Substitutions in an antibody Fv directed at ZapA

The target was the cell division protein ZapA from Gammaproteobacteria, with the sequence: MSVSQPVLAVTVFGRDYQFKVPQGQQTQLQQLADSLNEKLSVLHSQSPLSSRDQLLVLTTLNTLLELSQLQQQSAQAQHSISNLLQQISGQLKPA

The starting binder was an antibody Fv with these variable domains: VH: QVQLQESGPGLVKPSQTLSLTCSFSGFIWNDPLVVLGWIRQPSGKGLEWLAYILTDGGTTYNPSLKSRLTISKDTSKNQVSLKITSVTAADTAVYFCARGEEEKIGYWGQGTLVTVSS VL: DIQMTQSTSSLSASVGDRVTITCRASQRISKNLAWYQQKPGKAVKLLIYYADTLDSGVPSRFSGSGSGTDYTLTISSLQQEDFATYFCQQSFSIPLTFGQGTKLEIK

In silico complex, binder last:
């Protein structure tokens, strides 16, 4: 009897990949694979003769761009929260 | 062996809907990179791509014809179908079923002639 | 839409000749170009894809070259069975578009 981390198999655009994942993360990995397949399908419909590698590279670049944009938005939001907290803190300190 | 065979009405009157069916054999269509679709050639003229359909049901149409085209599939019958609405004499052509992937259209049917005439 | 232009519509040649057929795209297509052979009553046959990759089973006398907007199909020693119409096709963007064809005729 083998006792090891669970293995999750995911299918990405017709090809199977196996990962050893902690028990609490299998659902998240499957959801990420489903999202990747949706993104690949959309790009494939826009370029129906593109190779697997071309579609994966384009999807990766689009995802990295989205990540960069979200990181910038998060930094801007953190600055706004810090400014608000300073304003609140200043109102609570007696002269 | 991969085989694609078109079936069509031969003659269609103007303003009617043209319906084509492609029966395919020699492969199981389960690779998401493989697309099936339609290309036409009017007499003495060049080839015009019409549409592709993907394994997941996604579709891609020639934008100049998109409002009149519908591509569909029936995987249980190994068939891909095309409908062209409101046909005119300009739709007279040989219609080819085709299979594409990986930068190439590697497999073509023999073609079926459809004539639009009153 | 990307227009594909084959400037020569008809070309006469003899068996054994070296033949070159040209194709120009209206914009750069990054070698996303294929060549096809069409004979009356026969299915269209793929010869070359990705500008210079020979499809399986195609005789080695066929070759492709080019980049950017200018592409060529070469037949190094013409055979009797090579008299046909040849089309280029771009796959860089939709709609997929074809050249108007070059008919290769026996001299």
């Amino acid at each position: 009897m083998s006792v090891s981390q669970p293995v999750l198999a995911v299918t990405v655009f017709g090809r199977d990949y196996q990962f050893k994942v902690p028990q609490g993360q299998q659902t998240q990995l499957q959801q990420l694979a489903d999202s990747l397949n949706e993104k690949l399908s959309v790009l494939h419909s826009q370029s129906p003769l593109s190779s697997r590698d071309q579609l994966l590279v384009l999807t990766t670049l689009n995802t990295l761009l989205e990540l960069s944009q979200l990181q910038q938005q998060s930094a801007q939001a953190q600055h706004s929260i810090s400014n608000l907290l300073q304003q609140i803190s200043g109102q609570l300190k007696p002269a | 062996q991969v085989q694609l065979q078109e079936s069509g009405p031969g003659l269609v009157k103007p303003s009617q809907t043209l319906s084509l069916t492609c029966s395919f054999s020699g492969f199981i269509w389960n690779d998401p990179l493989v697309v099936l679709g339609w290309i036409r050639q009017p007499s003495g003229k060049g080839l015009e791509w019409l549409a592709y359909i993907l394994t997941d049901g996604g579709t891609t149409y020639n934008p100049s014809l998109k409002s009149r085209l519908t591509i569909s599939k029936d995987t249980s019958k190994n068939q891909v179908s095309l409908k062209i609405t409101s046909v005119t004499a300009a739709d007279t052509a040989v219609y080819f079923c085709a299979r594409g992937e990986e930068e190439k259209i590697g497999y073509w049917g023999q073609g079926t002639l459809v004539t639009v005439s009153s | 839409d990307i227009q594909m232009t084959q400037s020569t519509s008809s070309l006469s040649a003899s068996v054994g000749d070296r033949v070159t057929i040209t194709c120009r795209a209206s914009q750069r297509i990054s070698k996303n170009l294929a060549w096809y052979q069409q004979k009356p009553g026969k299915a269209v046959k793929l010869l070359i894809y990705y500008a210079d990759t020979l499809d399986s089973g195609v005789p080695s006398r066929f070759s492709g070259s080019g980049s950017g907007t200018d592409y060529t199909l070469t037949i190094s020693s013409l055979q009797q069975e090579d008299f046909a119409t040849y089309f280029c096709q771009q796959s860089f963007s939709i709609p997929l578009t074809f050249g108007q064809g070059t008919k290769l005729e026996i001299k």

Binder residues carry the prefix H: or L: for the heavy or light chain, and target residues carry none. Numbering runs sequentially along each chain and follows no antibody scheme.

The site comprised a helical stretch including S41, H44 and S45, the loop from S47 to S51, the next helix beginning at R52, and a separate loop bearing F13 and G14. CDR-H1 lay against F13, CDR-H2 followed the helical stretch, and CDR-H3 and CDR-L3 met around L49. All structures and binding outcomes here were predictions, with no experimental measurements behind them.

The first design carried H:K104W, replacing a CDR-H3 lysine that only grazed L49. With this substitution in place, the binder was predicted to fall far short of the starting design. No reliable model of the complex emerged. Tryptophan may have been too bulky for the loop to keep its shape.

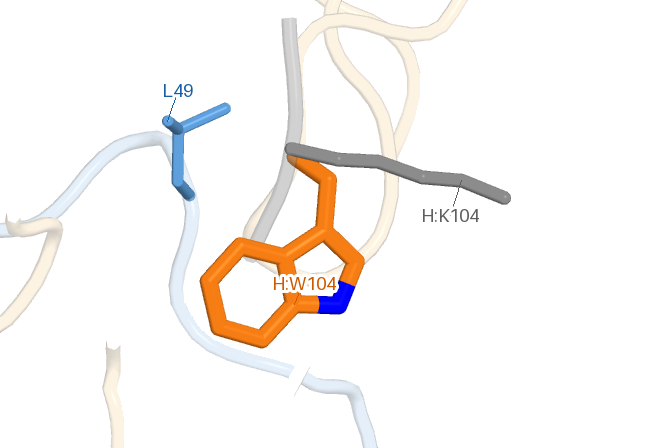
H:K104W near target L49, with the old side chain gray, the new one orange and target residues blue. These views use one predicted model apiece and draw its polar contacts as dashes; the text goes by what most predictions agree on, which may be fewer bonds.

The substitution H:P32N removed a CDR-H1 proline that rested on F13 and G14 and hydrogen-bonded to H44 through its backbone. With asparagine in place, predicted binding fell steeply, and the binder could not be positioned with confidence. Proline probably supplied both a compact nonpolar surface and a restrained backbone, neither of which asparagine offers.

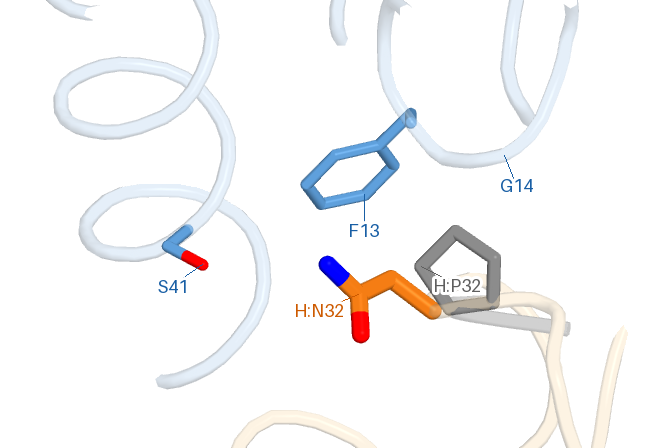
H:P32N beside target F13, G14 and S41.

In CDR-L3, L:I94T replaced an isoleucine lying against P48. The modelled hold on the target was neither appreciably tighter nor looser, and the starting design was retained. Threonine still touched P48, suggesting that a smaller, more polar branched side chain could serve the same purpose.

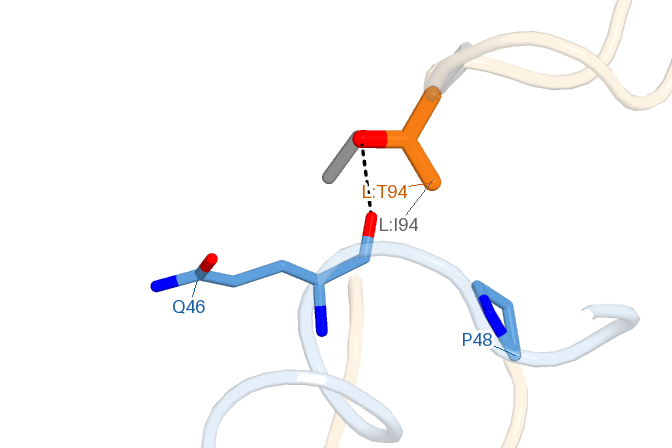
L:I94T beside target Q46 and P48.

Next, H:T60D altered a CDR-H2 threonine that lay against S45 and hydrogen-bonded to its backbone. The variant's predicted affinity decreased relative to the start, and its binding geometry was uncertain. Aspartate cannot donate a hydrogen bond as threonine does, and its charge may have been unwelcome near the target backbone.

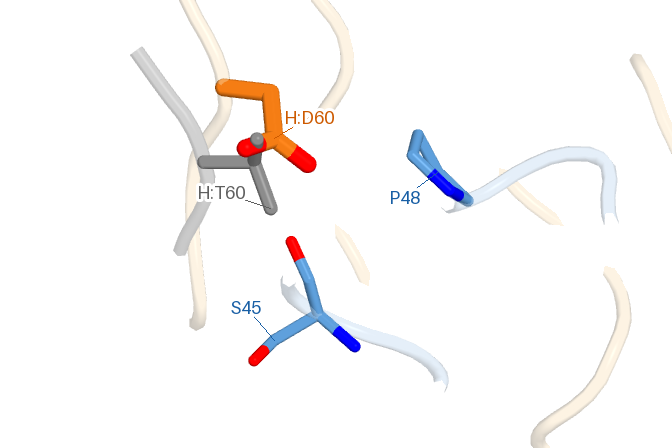
H:T60D beside target S45 and P48.

Two leucines were changed together in H:L33F and L:L96F. The first had contacted F13 and R52, the second L49. In simulations, this variant was predicted to bind less favorably than the starting design. It yielded no dependable structure, so crowding by the larger rings was only a possibility, and neither substitution could be singled out.

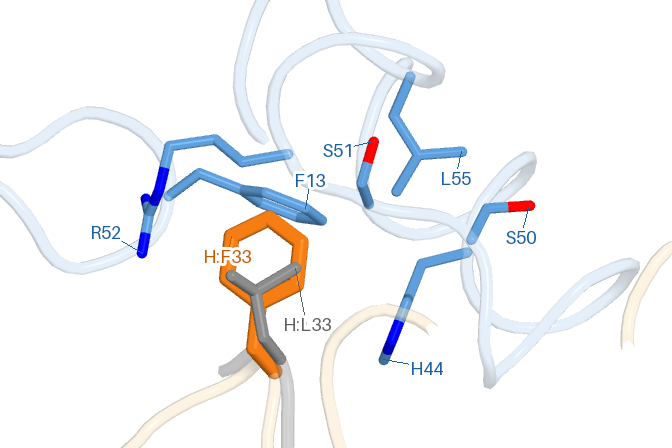
H:L33F among target F13, H44, S51, R52 and L55.

Another design paired H:L33F, at the leucine touching F13 and R52, with H:D56S, at a CDR-H2 aspartate hydrogen-bonded to S41. With both in place, the binder was predicted to underperform the starting design. Its contacts could not be assigned reliably. The shared phenylalanine came under suspicion, although it had not been tested alone.

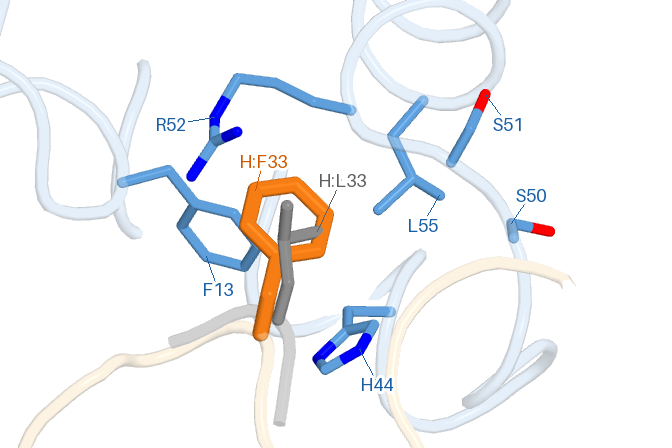
H:L33F with target F13, S50, S51 and R52 nearby.

The substitution H:G58R added a long side chain to CDR-H2, where glycine had made no lasting contact with the target. With arginine in place, predicted binding rose, and this became the best design so far. H:R58 formed a salt bridge with E38, hydrogen-bonded to S41 and lay along S41, V42 and S45. Arginine apparently suited this helix because its aliphatic stem could cover the surface while its charged tip reached the glutamate.

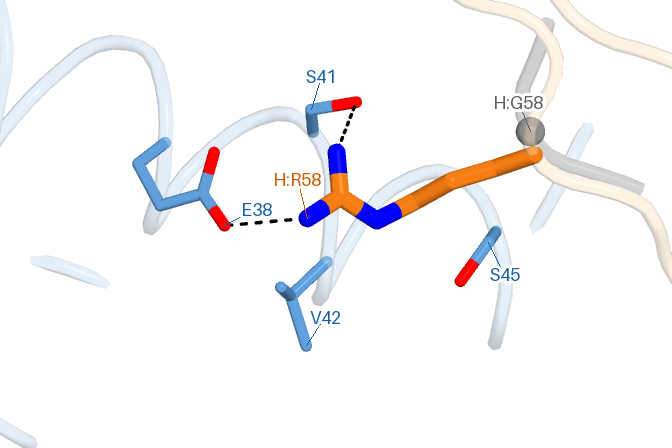
H:G58R beside target E38, S41, V42 and S45.

On that background, H:T60Y was combined with L:Q89V. The threonine had bonded to the backbone of S45, whereas the glutamine had only brushed L49. The computed hold on the target was far looser, and no trustworthy bound structure was obtained. Tyrosine may have crowded the helix, or valine may have disturbed the base of CDR-L3; the two effects could not be separated.

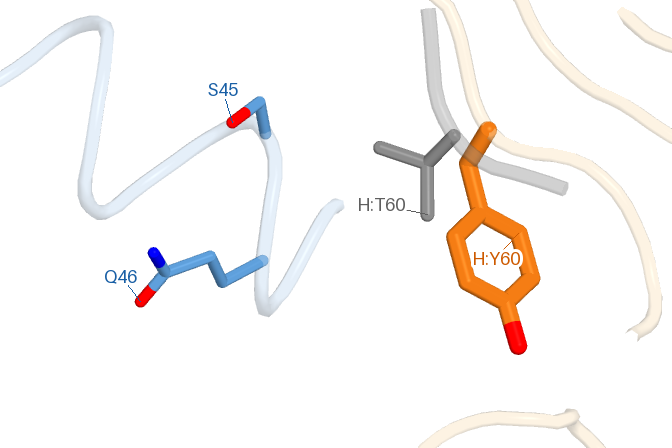
H:T60Y beside target S45 and Q46.

The substitution H:Y52S shortened a CDR-H2 residue whose ring rested on P48. The variant's predicted affinity decreased from that of the best design so far. Serine scarcely reached P48. Aromatic rings pack well against proline, and losing that pairing was the likely cost.

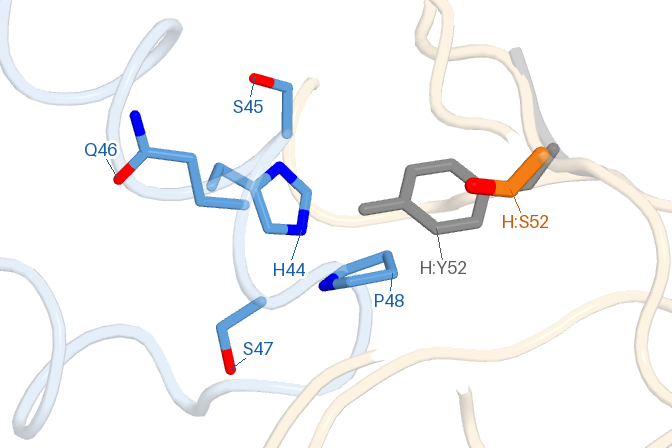
H:Y52S beside the target segment from H44 to P48.

H:L33F was then made alone, again replacing the leucine against F13 and R52. In simulations, the variant was computed to bind less favorably than the best design so far. Yet phenylalanine kept both neighbors and added S51 and L55, while H:E102 gained a hydrogen bond to the R52 backbone and H:E103 settled against S51. These contacts did not explain the loss, though fitting the ring may have introduced strain.

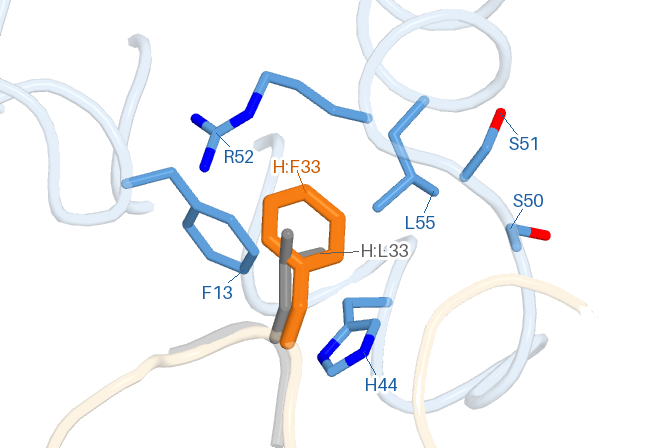
H:L33F surrounded by target F13, H44, S51, R52 and L55.

In CDR-H2, H:L54P replaced a leucine that lay against H44 and S45. With proline in place, the binder was predicted to outbind the best design so far, and the substitution was carried forward with H:G58R. Proline only skimmed H44. The backbone hydrogen bond to H44 passed from H:P32 to H:L33, and H:R58 lost its packing against S41. The contacts offered no clear reason for the gain; proline may have stabilized a loop conformation suited to binding.

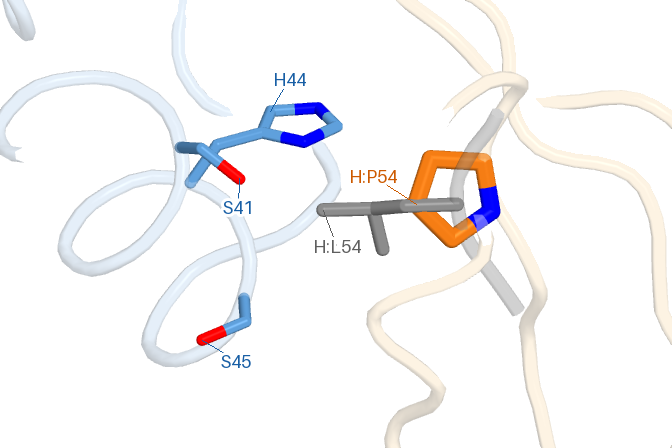
H:L54P beside target S41, H44 and S45.

The next design combined H:E103Y with L:S91T. The glutamate had shared a main-chain hydrogen bond with L49 and also bonded to the S51 backbone, while the serine had touched L49. With the pair in place, predicted binding rose, and both were kept in the best design so far.

H:Y103 preserved the bond to L49 and leaned on S51, and L:T91 remained against L49. Elsewhere, H:E102 gained a hydrogen bond to the R52 backbone, and the backbone of L:F92 gained one to S47. H:L33 lost its bond to H44, and H:Y52 its packing against L49. A better fit around the target loop plausibly outweighed these losses, but this comparison could not divide the credit.

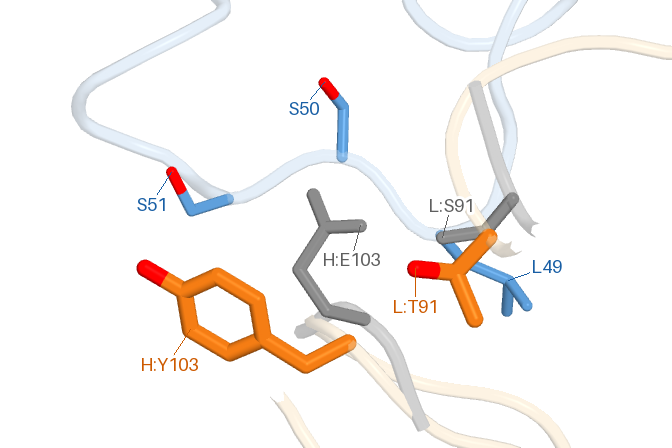
H:E103Y and L:S91T around target L49, S50 and S51.

The substitution L:I94S trimmed an isoleucine that now touched Q46 and P48 and shared a main-chain hydrogen bond with Q46. The modelled hold on the target was about the same, so isoleucine stayed. Serine kept both interactions with Q46 but left P48, which L:L96 contacted instead. As with threonine earlier, the result suggested that little depended on this side chain's bulk.

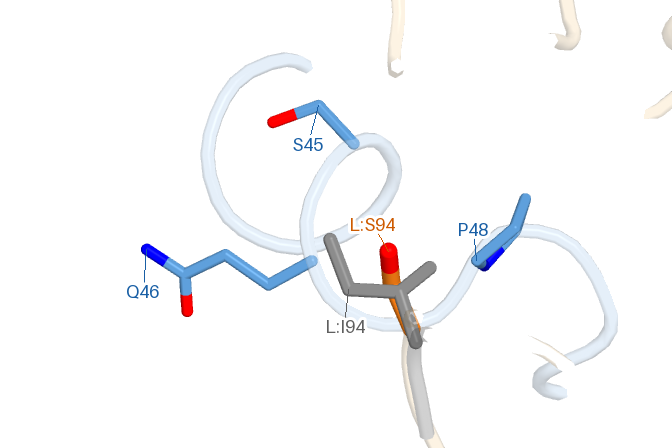
L:I94S beside target S45, Q46 and P48.

H:L33F was next joined by H:E102Y. The leucine had contacted F13 and R52; the glutamate had touched S51 and hydrogen-bonded to the R52 backbone. The variant's predicted affinity decreased. H:F33 added contacts with H44, S51 and L55, including a backbone hydrogen bond to H44, and H:Y103 bonded to S51. H:Y102 stayed against S51 but lacked the bond to R52. That loss may have mattered, although H:L33F had been unfavorable by itself.

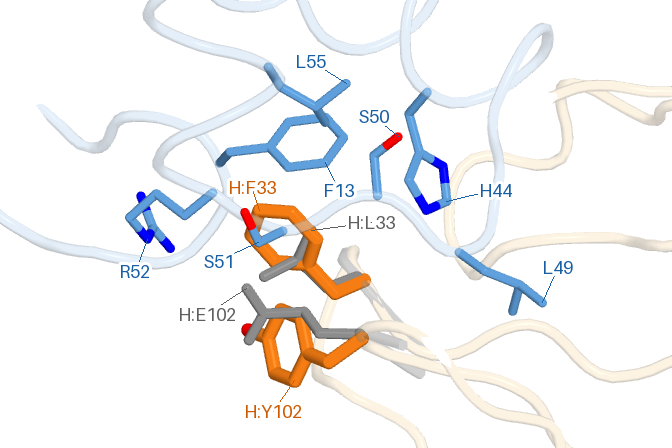
H:L33F and H:E102Y among target F13, H44, S51, R52 and L55.

The substitution H:D56Y put an aromatic ring where aspartate had hydrogen-bonded to S41. In simulations, the variant was predicted to bind about as favorably as the best design so far and was not adopted. Tyrosine lay against F13, S41 and H44 and formed hydrogen bonds with H44 and the S41 backbone. The new interactions perhaps only repaid the loss of the aspartate's bond and the cost of immobilizing a larger residue.

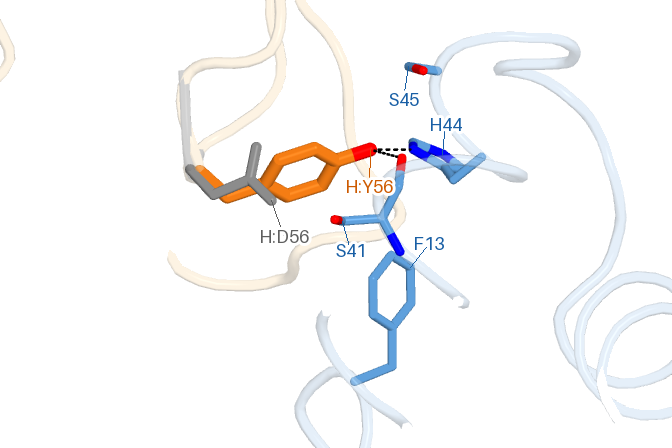
H:D56Y beside target F13, S41, H44 and S45.

Two tyrosines were replaced in H:Y52D and H:Y103V. One had rested on P48; the other had touched S51 and bonded to L49 through the main chain. With these substitutions, the binder was predicted to underperform the best design so far. Aspartate still contacted P48, valine kept the L49 bond but lost S51, and H:E102 gained packing against R52. Reduced aromatic surface at either position could have been responsible.

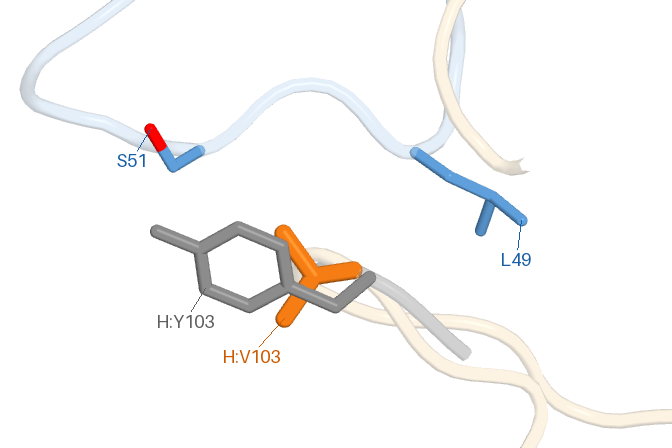
H:Y103V beside target L49 and S51.

The substitution H:K104I revisited the lysine that lightly touched L49. With isoleucine in place, predicted binding fell. Its contact with L49 was equally marginal, and H:Y103 gained a hydrogen bond to S51, so the interface gave no evident explanation. Since tryptophan had also fared poorly, CDR-H3 may have depended on lysine's charge or flexibility.

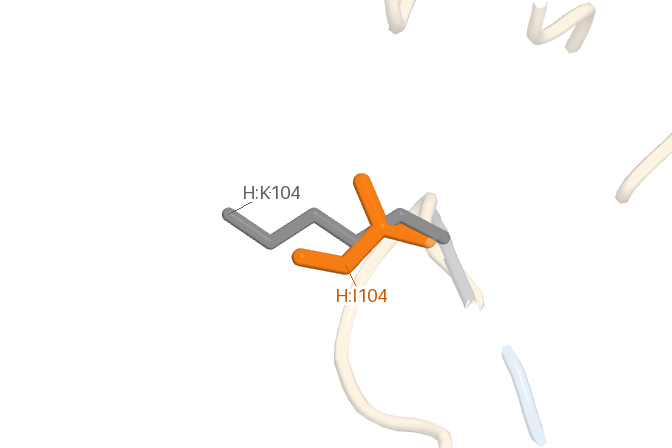
H:K104I, with no target residue near enough to be drawn.

The reversion H:Y103E replaced the tyrosine that lay on S51 and bonded to the L49 backbone, while leaving L:T91 in place. The computed hold on the target was looser. Glutamate retained both interactions, the H:L33 backbone regained its bond to H44, and L:N32 bonded to Q54. The comparison isolated a contribution from tyrosine that the contacts alone did not explain. Its broad, neutral ring may have covered S51 better than either glutamate or valine.

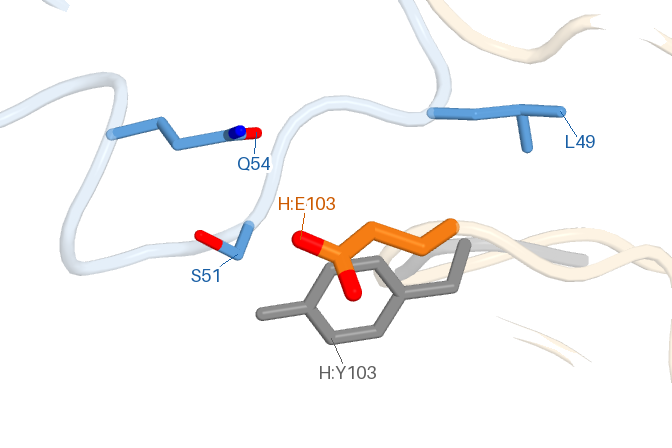
H:Y103E beside target L49, S51 and Q54.

The best design overall carried H:L54P, H:G58R, H:E103Y and L:S91T. It was predicted to bind far better than the start, and its interface was modelled with confidence. Its sequences were: VH: QVQLQESGPGLVKPSQTLSLTCSFSGFIWNDPLVVLGWIRQPSGKGLEWLAYIPTDGRTTYNPSLKSRLTISKDTSKNQVSLKITSVTAADTAVYFCARGEEYKIGYWGQGTLVTVSS VL: DIQMTQSTSSLSASVGDRVTITCRASQRISKNLAWYQQKPGKAVKLLIYYADTLDSGVPSRFSGSGSGTDYTLTISSLQQEDFATYFCQQTFSIPLTFGQGTKLEIK

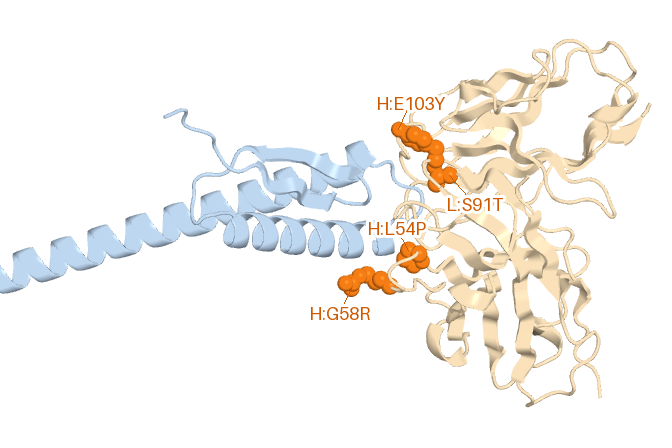
The final complex, with ZapA pale blue, the binder pale orange and side chains that differ from the start shown as orange spheres.

Taken together, the predictions favored a binder that enclosed the P48 and L49 loop and extended along the preceding helix. At the loop, they favored tyrosines at H:52 and H:103, against P48 and S51, with L:T91 and L:L96 beside L49, although neither light-chain residue was varied alone. Backbone hydrogen bonds from H:103, L:92 and L:94 accompanied this packing, as did the bond from H:E102 to R52. Along the helix, the preferred residues were arginine at H:58 to reach E38, proline at H:54 and a small, neutral threonine at H:60. Against F13, they were the compact, nonpolar H:P32 and H:L33.

The models tolerated smaller polar residues at L:94 and tyrosine at H:56, without gain. They disfavored phenylalanine at H:33, asparagine at H:32, serine at H:52, aspartate at H:60, glutamate at H:103 and hydrophobic replacements for H:K104. Tyrosine at H:60 was also suspect, though tested only in a pair. Added contacts alone were an unreliable guide to predicted affinity.